Engineer: The target is lactoylglutathione lyase/methylmalonyl-CoA/ethylmalonyl-CoA epimerase from Clostridiaceae: MIHKRLHHIGVIMPSLEEAEAFMKQFGLEVDHKGYVAPYHAHYIFTKMNENESESPLELLIPTEGVLAQYNKGRGGIHHICYEVDDVQAACDEFVSKGYEMLEKEVSQASPTMKINFVRPKYTHGILVEFMEITEPTEDYLK

The starting nanobody, numbered sequentially like the target, is: EVQLVESGGGLVQAGGSLRLSCVASGINLDGSMMAWYRQPPGNERDWVATIDDDDSSYADSVKGRFTVSRDNAKNTLYLQMNSLEPEDTATYYCWDDYDMIWGQGTLVTVSS

Modelled complex:
């Protein structure tokens, strides 16, 4: 409907060591890394294969908070993310259909990504993220 | 409809104690991961404590002073706050994992 592609699957890893072991186990390579301050988590995006037939994984390594306790501390699959042309428009469309977004406002979560999530009760308990890739900005959540 | 309602906030002297309550409706707290967060004036919301079954965890700034617990028969989450400091001044929110719902908050002010 409104998505360009499945951009990534977010996966919580209990530690950096476990994330690295997982990547080695499946031959995954780092594309880029960062930190998401609201979630108290480091992230690693994996490289797509050469012909881009795979979506990357976002490996989240929380240091504290609710993500660190996810699935009794074992981690696991956390969310799926659809890339959209306009995240505000995607949110507005869902709200017009009677669904709720998780956050009141769209957030600039990194230098190049605006995001929001659909409240899981409307998506069968699956945490679904909408994400728009933006021009780089210094005005993002730190 | 899922609702979380916090209560028990107020003004307290430094070194004092306060117990916050969060009553849930529309969900059963038994088996859910629940958390307390706080938002100091003019700042972002910070994680305080999490409870999942009998397991609890705490932010370093409150460890040893705060205790999270729950009473499943009353569908209520508690936060016992001891040895309060002025830096603990904030609006306190409960949060549930089931549908990622926030309560409306209860204000705690710790005076020196």
């Amino acid at each position: 409907m409104i998505h360009k592609r499945l951009h990534h699957i977010g996966v919580i890893m209990p530690s950096l060591e476990e994330a690295e072991a997982f990547m080695k186990q499946f031959g995954l390579e780092v594309d880029h890394k960062g930190y998401v301050a609201p979630y108290h988590a480091h992230y690693i995006f994996t490289k797509m294969n050469e012909n881009e037939s795979e979506s990357p994984l976002e490996l989240l390594i929380p240091t504290e908070g609710v993500l660190a306790q996810y699935n009794k501390g074992r981690g696991g699959i956390h969310h799926i993310c659809y890339e959209v042309d306009d995240v505000q428009a995607a949110c507005d469309e869902f709200v017009s259909k009677g669904y709720e977004m998780l956050e009141k406002e769209v957030s600039q979560a990194s230098p190049t990504m605006k995001i929001n999530f659909v409240r899981p009760k409307y998506t069968h308990g699956i945490l679904v993220e909408f994400m728009e890739i933006t021009e780089p900005t210094e005005d993002y959540l730190k | 409809e899922v609702q979380l309602v916090e209560s028990g906030g107020g003004l307290v002297q430094a070194g004092g104690s306060l117990r916050l309550s969060c009553v849930a409706s529309g969900i059963n707290l038994d088996g859910s991961m629940m958390a307390w967060y706080r938002q100091p004036p003019g700042n972002e919301r910070d994680w305080v404590a999490t409870i999942d079954d009998d397991d609890s965890s705490y932010a370093d700034s409150v460890k040893g002073r705060f205790t999270v617990s729950r009473d499943n028969a009353k569908n209520t989450l508690y936060l016992q706050m001891n040895s309060l400091e002025p830096e603990d001044t904030a609006t306190y929110y409960c949060w549930d994992d089931y549908d990622m719902i926030w309560g409306q908050g209860t204000l705690v002010t710790v005076s020196s």

Analyst: All structures and binding effects here come from computation rather than measurement.

Engineer: Round one makes Asn28Arg, Asp97Asn and Asp99Glu in the binder. Only Asp99 has steady target contacts, hydrogen bonding with Arg119 and Lys121. Is the variant better, worse or tied?

Analyst: Worse, by prediction. No reliable pose emerges, so contacts cannot identify the cause.

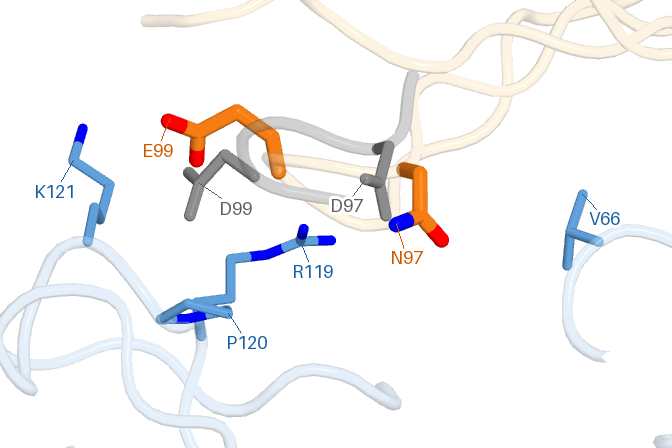
Binder Asp99Glu and Asp97Asn near target Val66, Arg119 and Lys121, with old side chains gray, new ones orange and target residues blue. Here and below, any dashes link polar atoms that lie close in one sampled model; the text goes by what most predictions agree on, which may be fewer bonds.

Engineer: Round two tries Ala35Gly, Asp52Leu and Asp53Asn. Ala35 grazes target Val66, and both aspartates form salt bridges with target Lys72. True or false: binding changes very little.

Analyst: False; predicted binding deteriorates sharply. The pose is uncertain, but removing both negative charges beside that lysine may be costly.

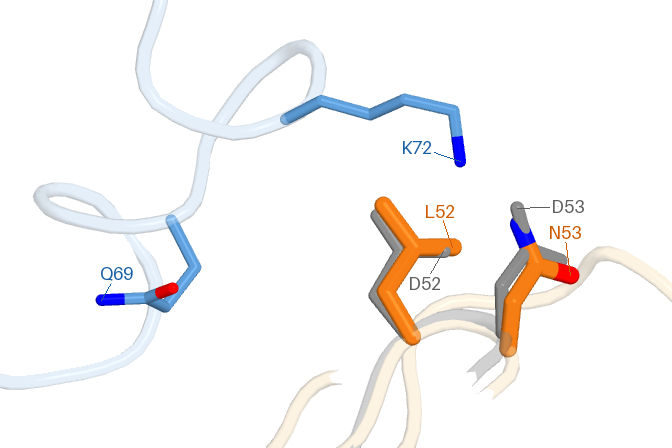
Asp52Leu and Asp53Asn, overlaid on the earlier pose, near target Gln69 and Lys72.

Engineer: Round three combines Asp52Asn, Asp53Glu, Ser57Thr and Asp99Ser. The aspartates engage target Lys72, Arg119 and Lys121, while Ser57 hydrogen bonds to target Gln69. How would you describe the impact?

Analyst: Strongly negative, the predictions say, with no dependable pose. Neutralizing binder positions 52 and 99 plausibly weakens attraction to those basic residues.

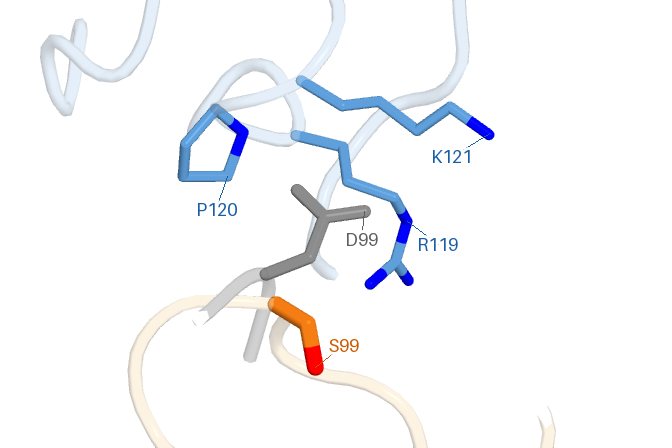
Asp99Ser, overlaid on the earlier pose, near target Arg119, Pro120 and Lys121.

Engineer: Round four makes Met100Lys and Ile101Met in CDR3. Met100 rests against target Leu102 and Leu127 and has a backbone hydrogen bond to Arg119, which binder Ile101 also touches. Better, worse or tie?

Analyst: Better, as computed, so this becomes the running best. Lys100 lacks that hydrogen bond but lies against target Leu102, Pro120 and Leu127, probably using its long hydrocarbon stem. Met101 only brushes target Arg119. New links elsewhere may help: binder Tyr37 bonds to target Val66's backbone, and binder Asp55 pairs with target Lys72.

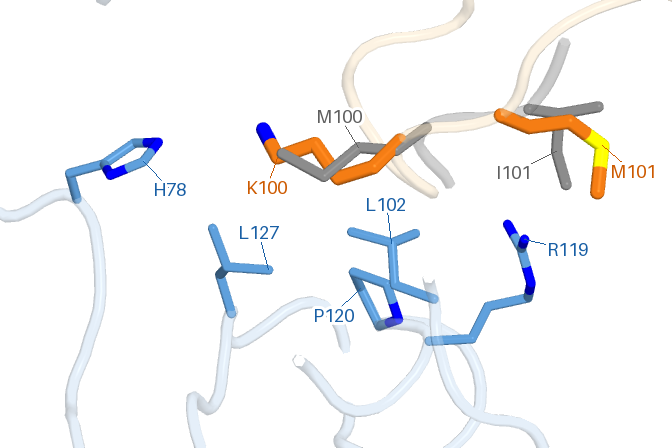
Met100Lys and Ile101Met near target Leu102, Arg119, Pro120 and Leu127.

Engineer: Round five tries Thr50Tyr, Asp52Gly, Asp53Trp and Asp97Thr. Thr50 touches target Gln69, Asp52 and Asp53 pair with target Lys72, and Asp97 skims target Val66 and Tyr70. True or false: binding hardly moves.

Analyst: False; modelled binding falls steeply, and the binder cannot be placed reliably. Lost charge and added aromatic bulk in CDR2 are both suspects.

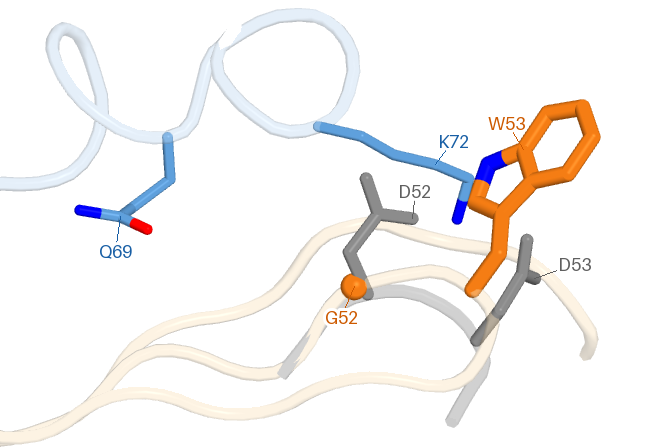
Asp53Trp and Asp52Gly, overlaid on the earlier pose, near target Gln69 and Lys72.

Engineer: Round six brings Thr50Ser, Asp55Glu, Asp97Asn and Asp99Thr. The old residues' target partners include Gln69, Lys72, Val66 and Arg119 respectively, the last now through a salt bridge. What is the impact?

Analyst: Very negative, by prediction. No clear pose results, though threonine cannot keep that salt bridge, which may contribute.

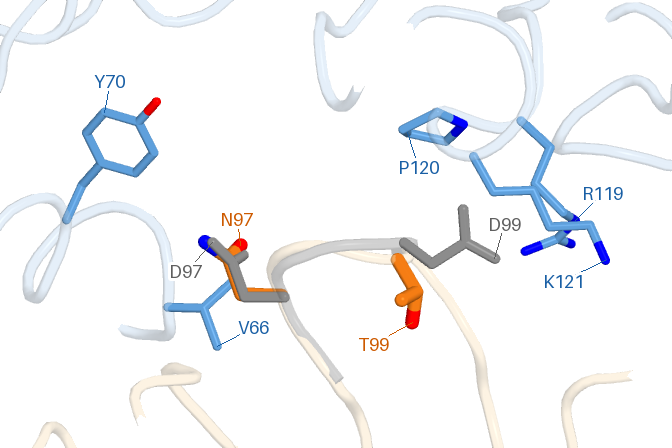
Asp99Thr and Asp97Asn, overlaid on the earlier pose, near target Val66, Tyr70, Arg119 and Lys121.

Engineer: Round seven makes Leu29Val, Asp99Glu and Lys100Met. Leu29 has no steady contact, Asp99 holds target Arg119 and Lys121, and Lys100 covers the patch around target Leu102. Which tag: better, worse or tie?

Analyst: Worse, as modelled. Val29 remains unengaged, and Met100 covers the patch and regains its backbone bond. Glu99 keeps its backbone bond to target Arg119 but loses the salt bridge and the hydrogen bond to target Lys121. Those losses may matter, as may binder Ser57's lost packing against target Gln69.

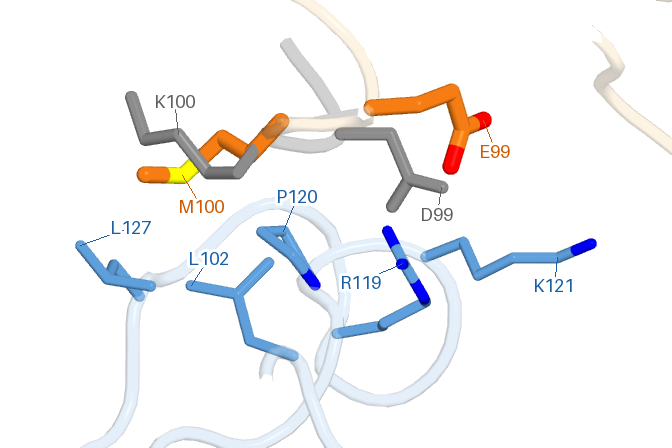
Lys100Met and Asp99Glu near target Leu102, Arg119, Lys121 and Leu127.

Engineer: Round eight tries Thr50Ser, Asp52Tyr, Asp53Tyr and Lys100Ser, replacing partners of target Gln69, Lys72 and the Leu102 patch. True or false: binding stays near the running best.

Analyst: False; it is predicted to deteriorate greatly, with no trustworthy pose. Tyrosines lack the charge to pair with lysine, and serine is probably too short to cover the patch.

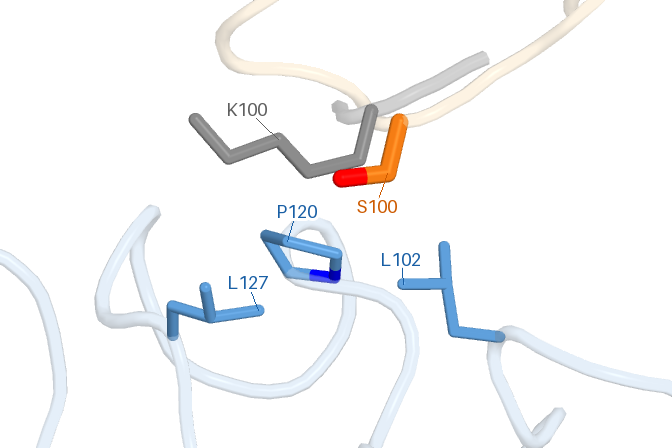
Lys100Ser, overlaid on the earlier pose, near target Leu102, Pro120 and Leu127.

Engineer: Round nine combines Asp53Tyr, Asp55Leu, Ser57Gly and Tyr98Arg. Both aspartates pair with target Lys72, Ser57 bonds to target Gln69, and Tyr98 lies against target Gly125. How does binding respond?

Analyst: Very badly, in the predictions. The pose is unresolved, but stripping several polar side chains from CDR2 at once may leave it poorly anchored.

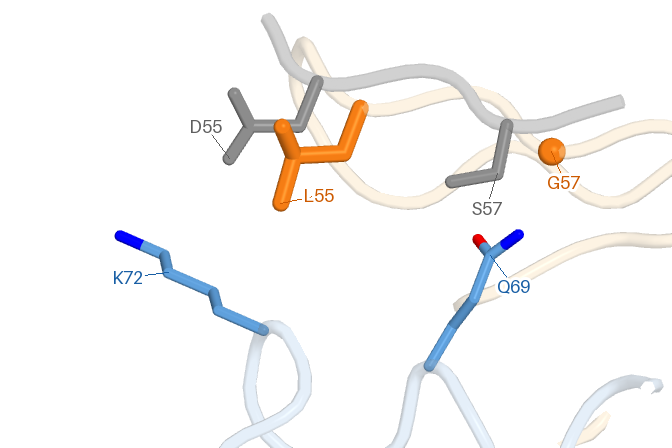
Asp55Leu and Ser57Gly near target Gln69 and Lys72.

Engineer: Round ten makes Asp30Glu, Asp55Asn, Ser57Arg and Asp99Glu. Asp30 has no steady partner; the others engage target Lys72, Gln69, and Arg119 with Lys121, respectively. Better, worse or tie?

Analyst: Better, by prediction, and all four carry forward. Glu30 and Asn55 make no lasting contact, while Arg57 leans on target Gln69. This time Glu99 keeps both the salt bridge and the backbone bond to target Arg119, so its fit seems to depend on context. The gain may arise elsewhere: binder framework residues Arg45 and Trp102 form a salt bridge and a hydrogen bond with target Glu103, and binder Trp95 meets target Leu102.

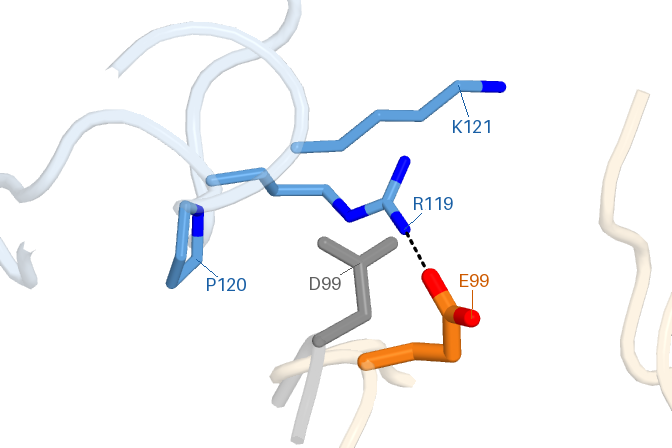
Asp99Glu near target Arg119, Pro120 and Lys121.

Engineer: Round eleven tries Asn28Arg, Met33Leu and Thr50Ser. Asn28 is unengaged, Met33 sits against target Val66 and Gln69, and Thr50 touches and hydrogen bonds to that glutamine. True or false: little changes.

Analyst: False; computed binding improves, giving a new running best. Arg28 stays unengaged, Leu33 keeps both contacts, and Ser50 keeps the hydrogen bond. Smaller side chains may let CDR2 settle, since binder Asn55 gains a backbone bond to target Gln69 and Asp52 presses against target Lys72. Binder Tyr37 does lose its bond to target Val66, and Trp95 its packing there.

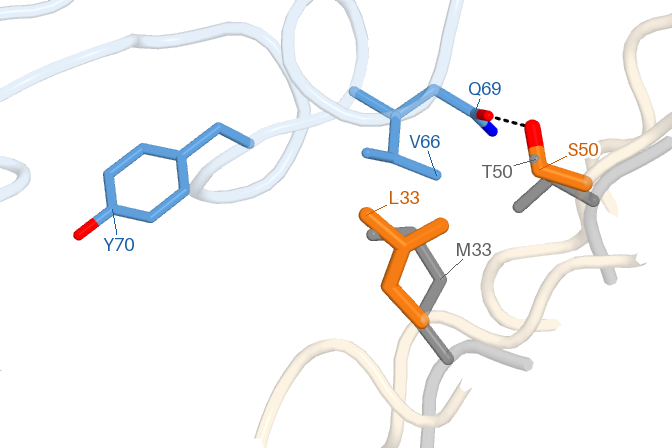
Met33Leu and Thr50Ser near target Val66, Gln69 and Tyr70.

Engineer: Round twelve makes Gly31Asp and Ser56Pro, at positions without steady target contact. What is the effect?

Analyst: Negligible, as predicted, so the running best stays. Neither new residue engages the target, which probably explains the tie.

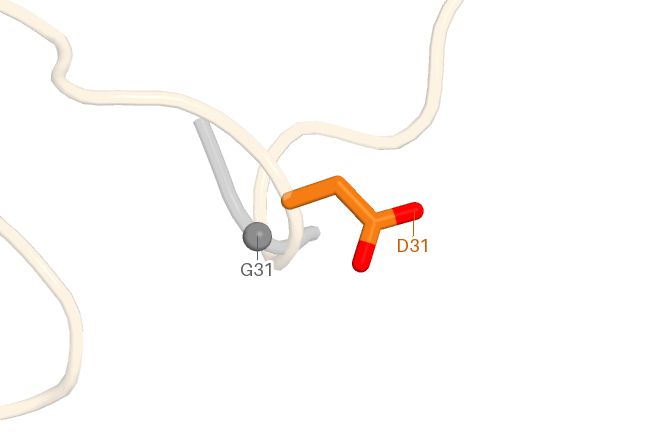
Gly31Asp, with no target residue close enough to draw.

Engineer: Round thirteen tries Ser50Met and Arg57Val. Ser50 hydrogen bonds to target Gln69, and Arg57 lies against it. Better, worse or tie?

Analyst: Worse, as modelled. Met50 touches target Gly65, Val66 and Gln69 but loses the hydrogen bond, and Val57 scarcely reaches the glutamine. Binder Asn55's backbone bond and Asp52's packing also go. Extra nonpolar contact seems a poor trade for these polar links.

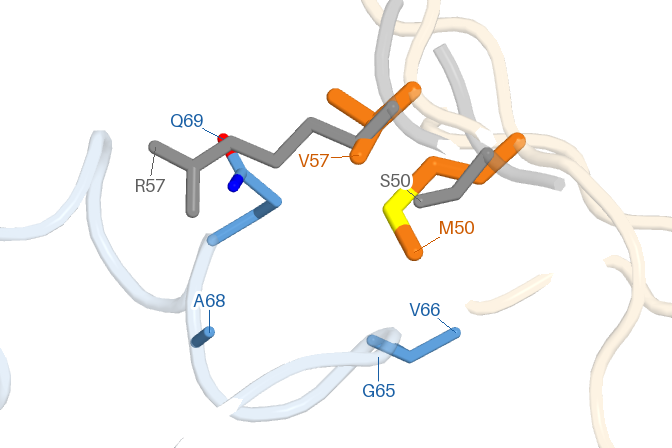
Ser50Met and Arg57Val near target Gly65, Val66 and Gln69.

Engineer: Round fourteen combines Gly31Asp, Ser32His, Asp53Gly and Tyr98Asp. Only Asp53 currently has a steady contact, its salt bridge with target Lys72. True or false: binding barely shifts.

Analyst: False; predicted binding improves, and this becomes the running best. Asp31, His32 and Gly53 have no steady partners, Asp98 grazes target Pro120, and binder Asp97 settles against target Val66. These contacts don't clearly explain the gain, but Asp53 appears dispensable here, with Asp52 still serving the lysine.

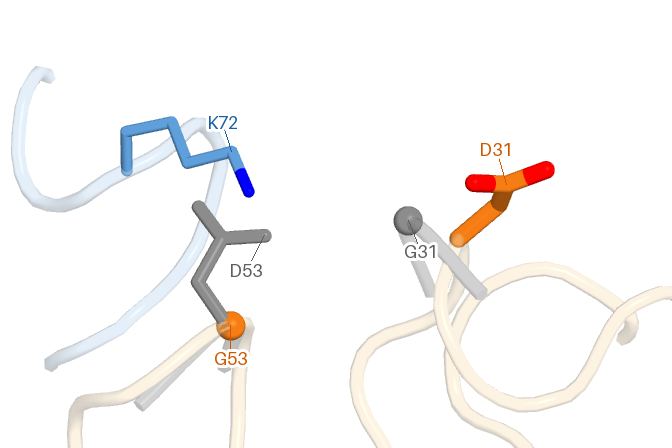
Asp53Gly and Gly31Asp, shown with target Lys72.

Engineer: Round fifteen makes Leu33Phe, Asn55Ser, Asp97Thr and Asp98Ala. Leu33 touches target Val66 and Gln69, Asn55 bonds to that glutamine, Asp97 meets that valine, and Asp98 skims target Pro120. How would you describe the impact?

Analyst: Strongly negative, by prediction. Phe33 keeps both contacts, but Ser55 and Ala98 disengage, Thr97 hardly reaches the valine, and binder Asp52 loses its packing on target Lys72. These losses probably outweigh a new contact between binder Glu44 and target Leu141.

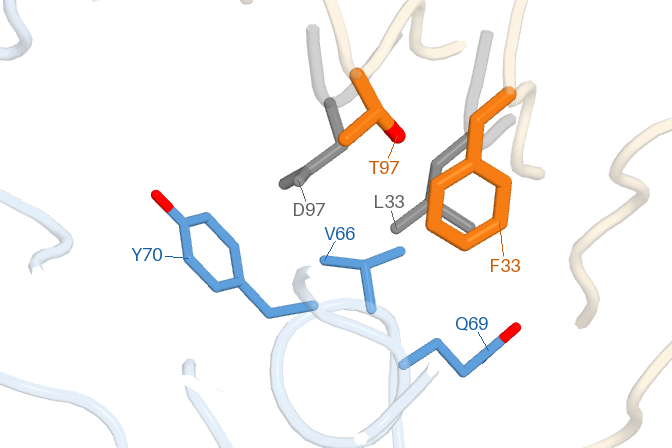
Leu33Phe and Asp97Thr near target Val66, Gln69 and Tyr70.

Engineer: Which design is best overall?

Analyst: Round fourteen's, predicted to bind far better than the start, with a confidently modelled interface: EVQLVESGGGLVQAGGSLRLSCVASGIRLEDHLMAWYRQPPGNERDWVASIDGDNSRYADSVKGRFTVSRDNAKNTLYLQMNSLEPEDTATYYCWDDDEKMWGQGTLVTVSS

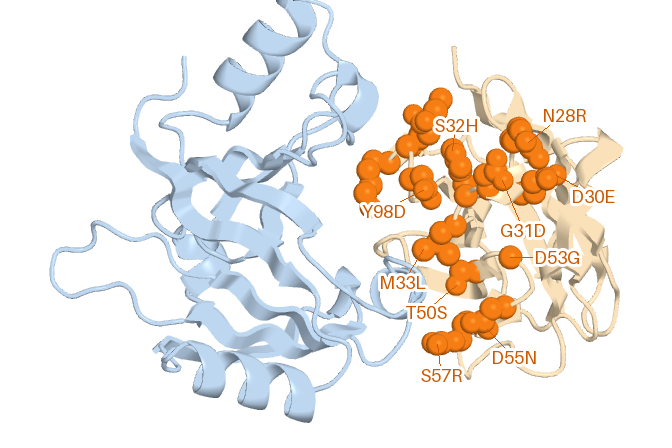
The final complex, target pale blue and binder pale orange, with side chains that differ from the start as orange spheres.

Engineer: What does this target want from a binder?

Analyst: The predictions favor acidic side chains facing its basic ones: binder Asp52 at target Lys72, and an acid at binder 99 that pairs with target Arg119. They favor a long side chain such as lysine at binder 100, across target Leu102, Pro120 and Leu127. Around target Val66 and Gln69, they favor a binder with nonpolar Leu33, a small hydroxyl at 50, Asn55's backbone bond and Arg57's reach. Binder Arg45 and Trp102 hold target Glu103, while binder Trp47 covers target Glu64 and Gly65.

They disfavor removing several CDR2 acids together, putting bulk at binder 50, and replacing binder Asp52 or Asp97, which happens only in losing variants. Because substitutions always come in groups, each single-position preference remains an inference.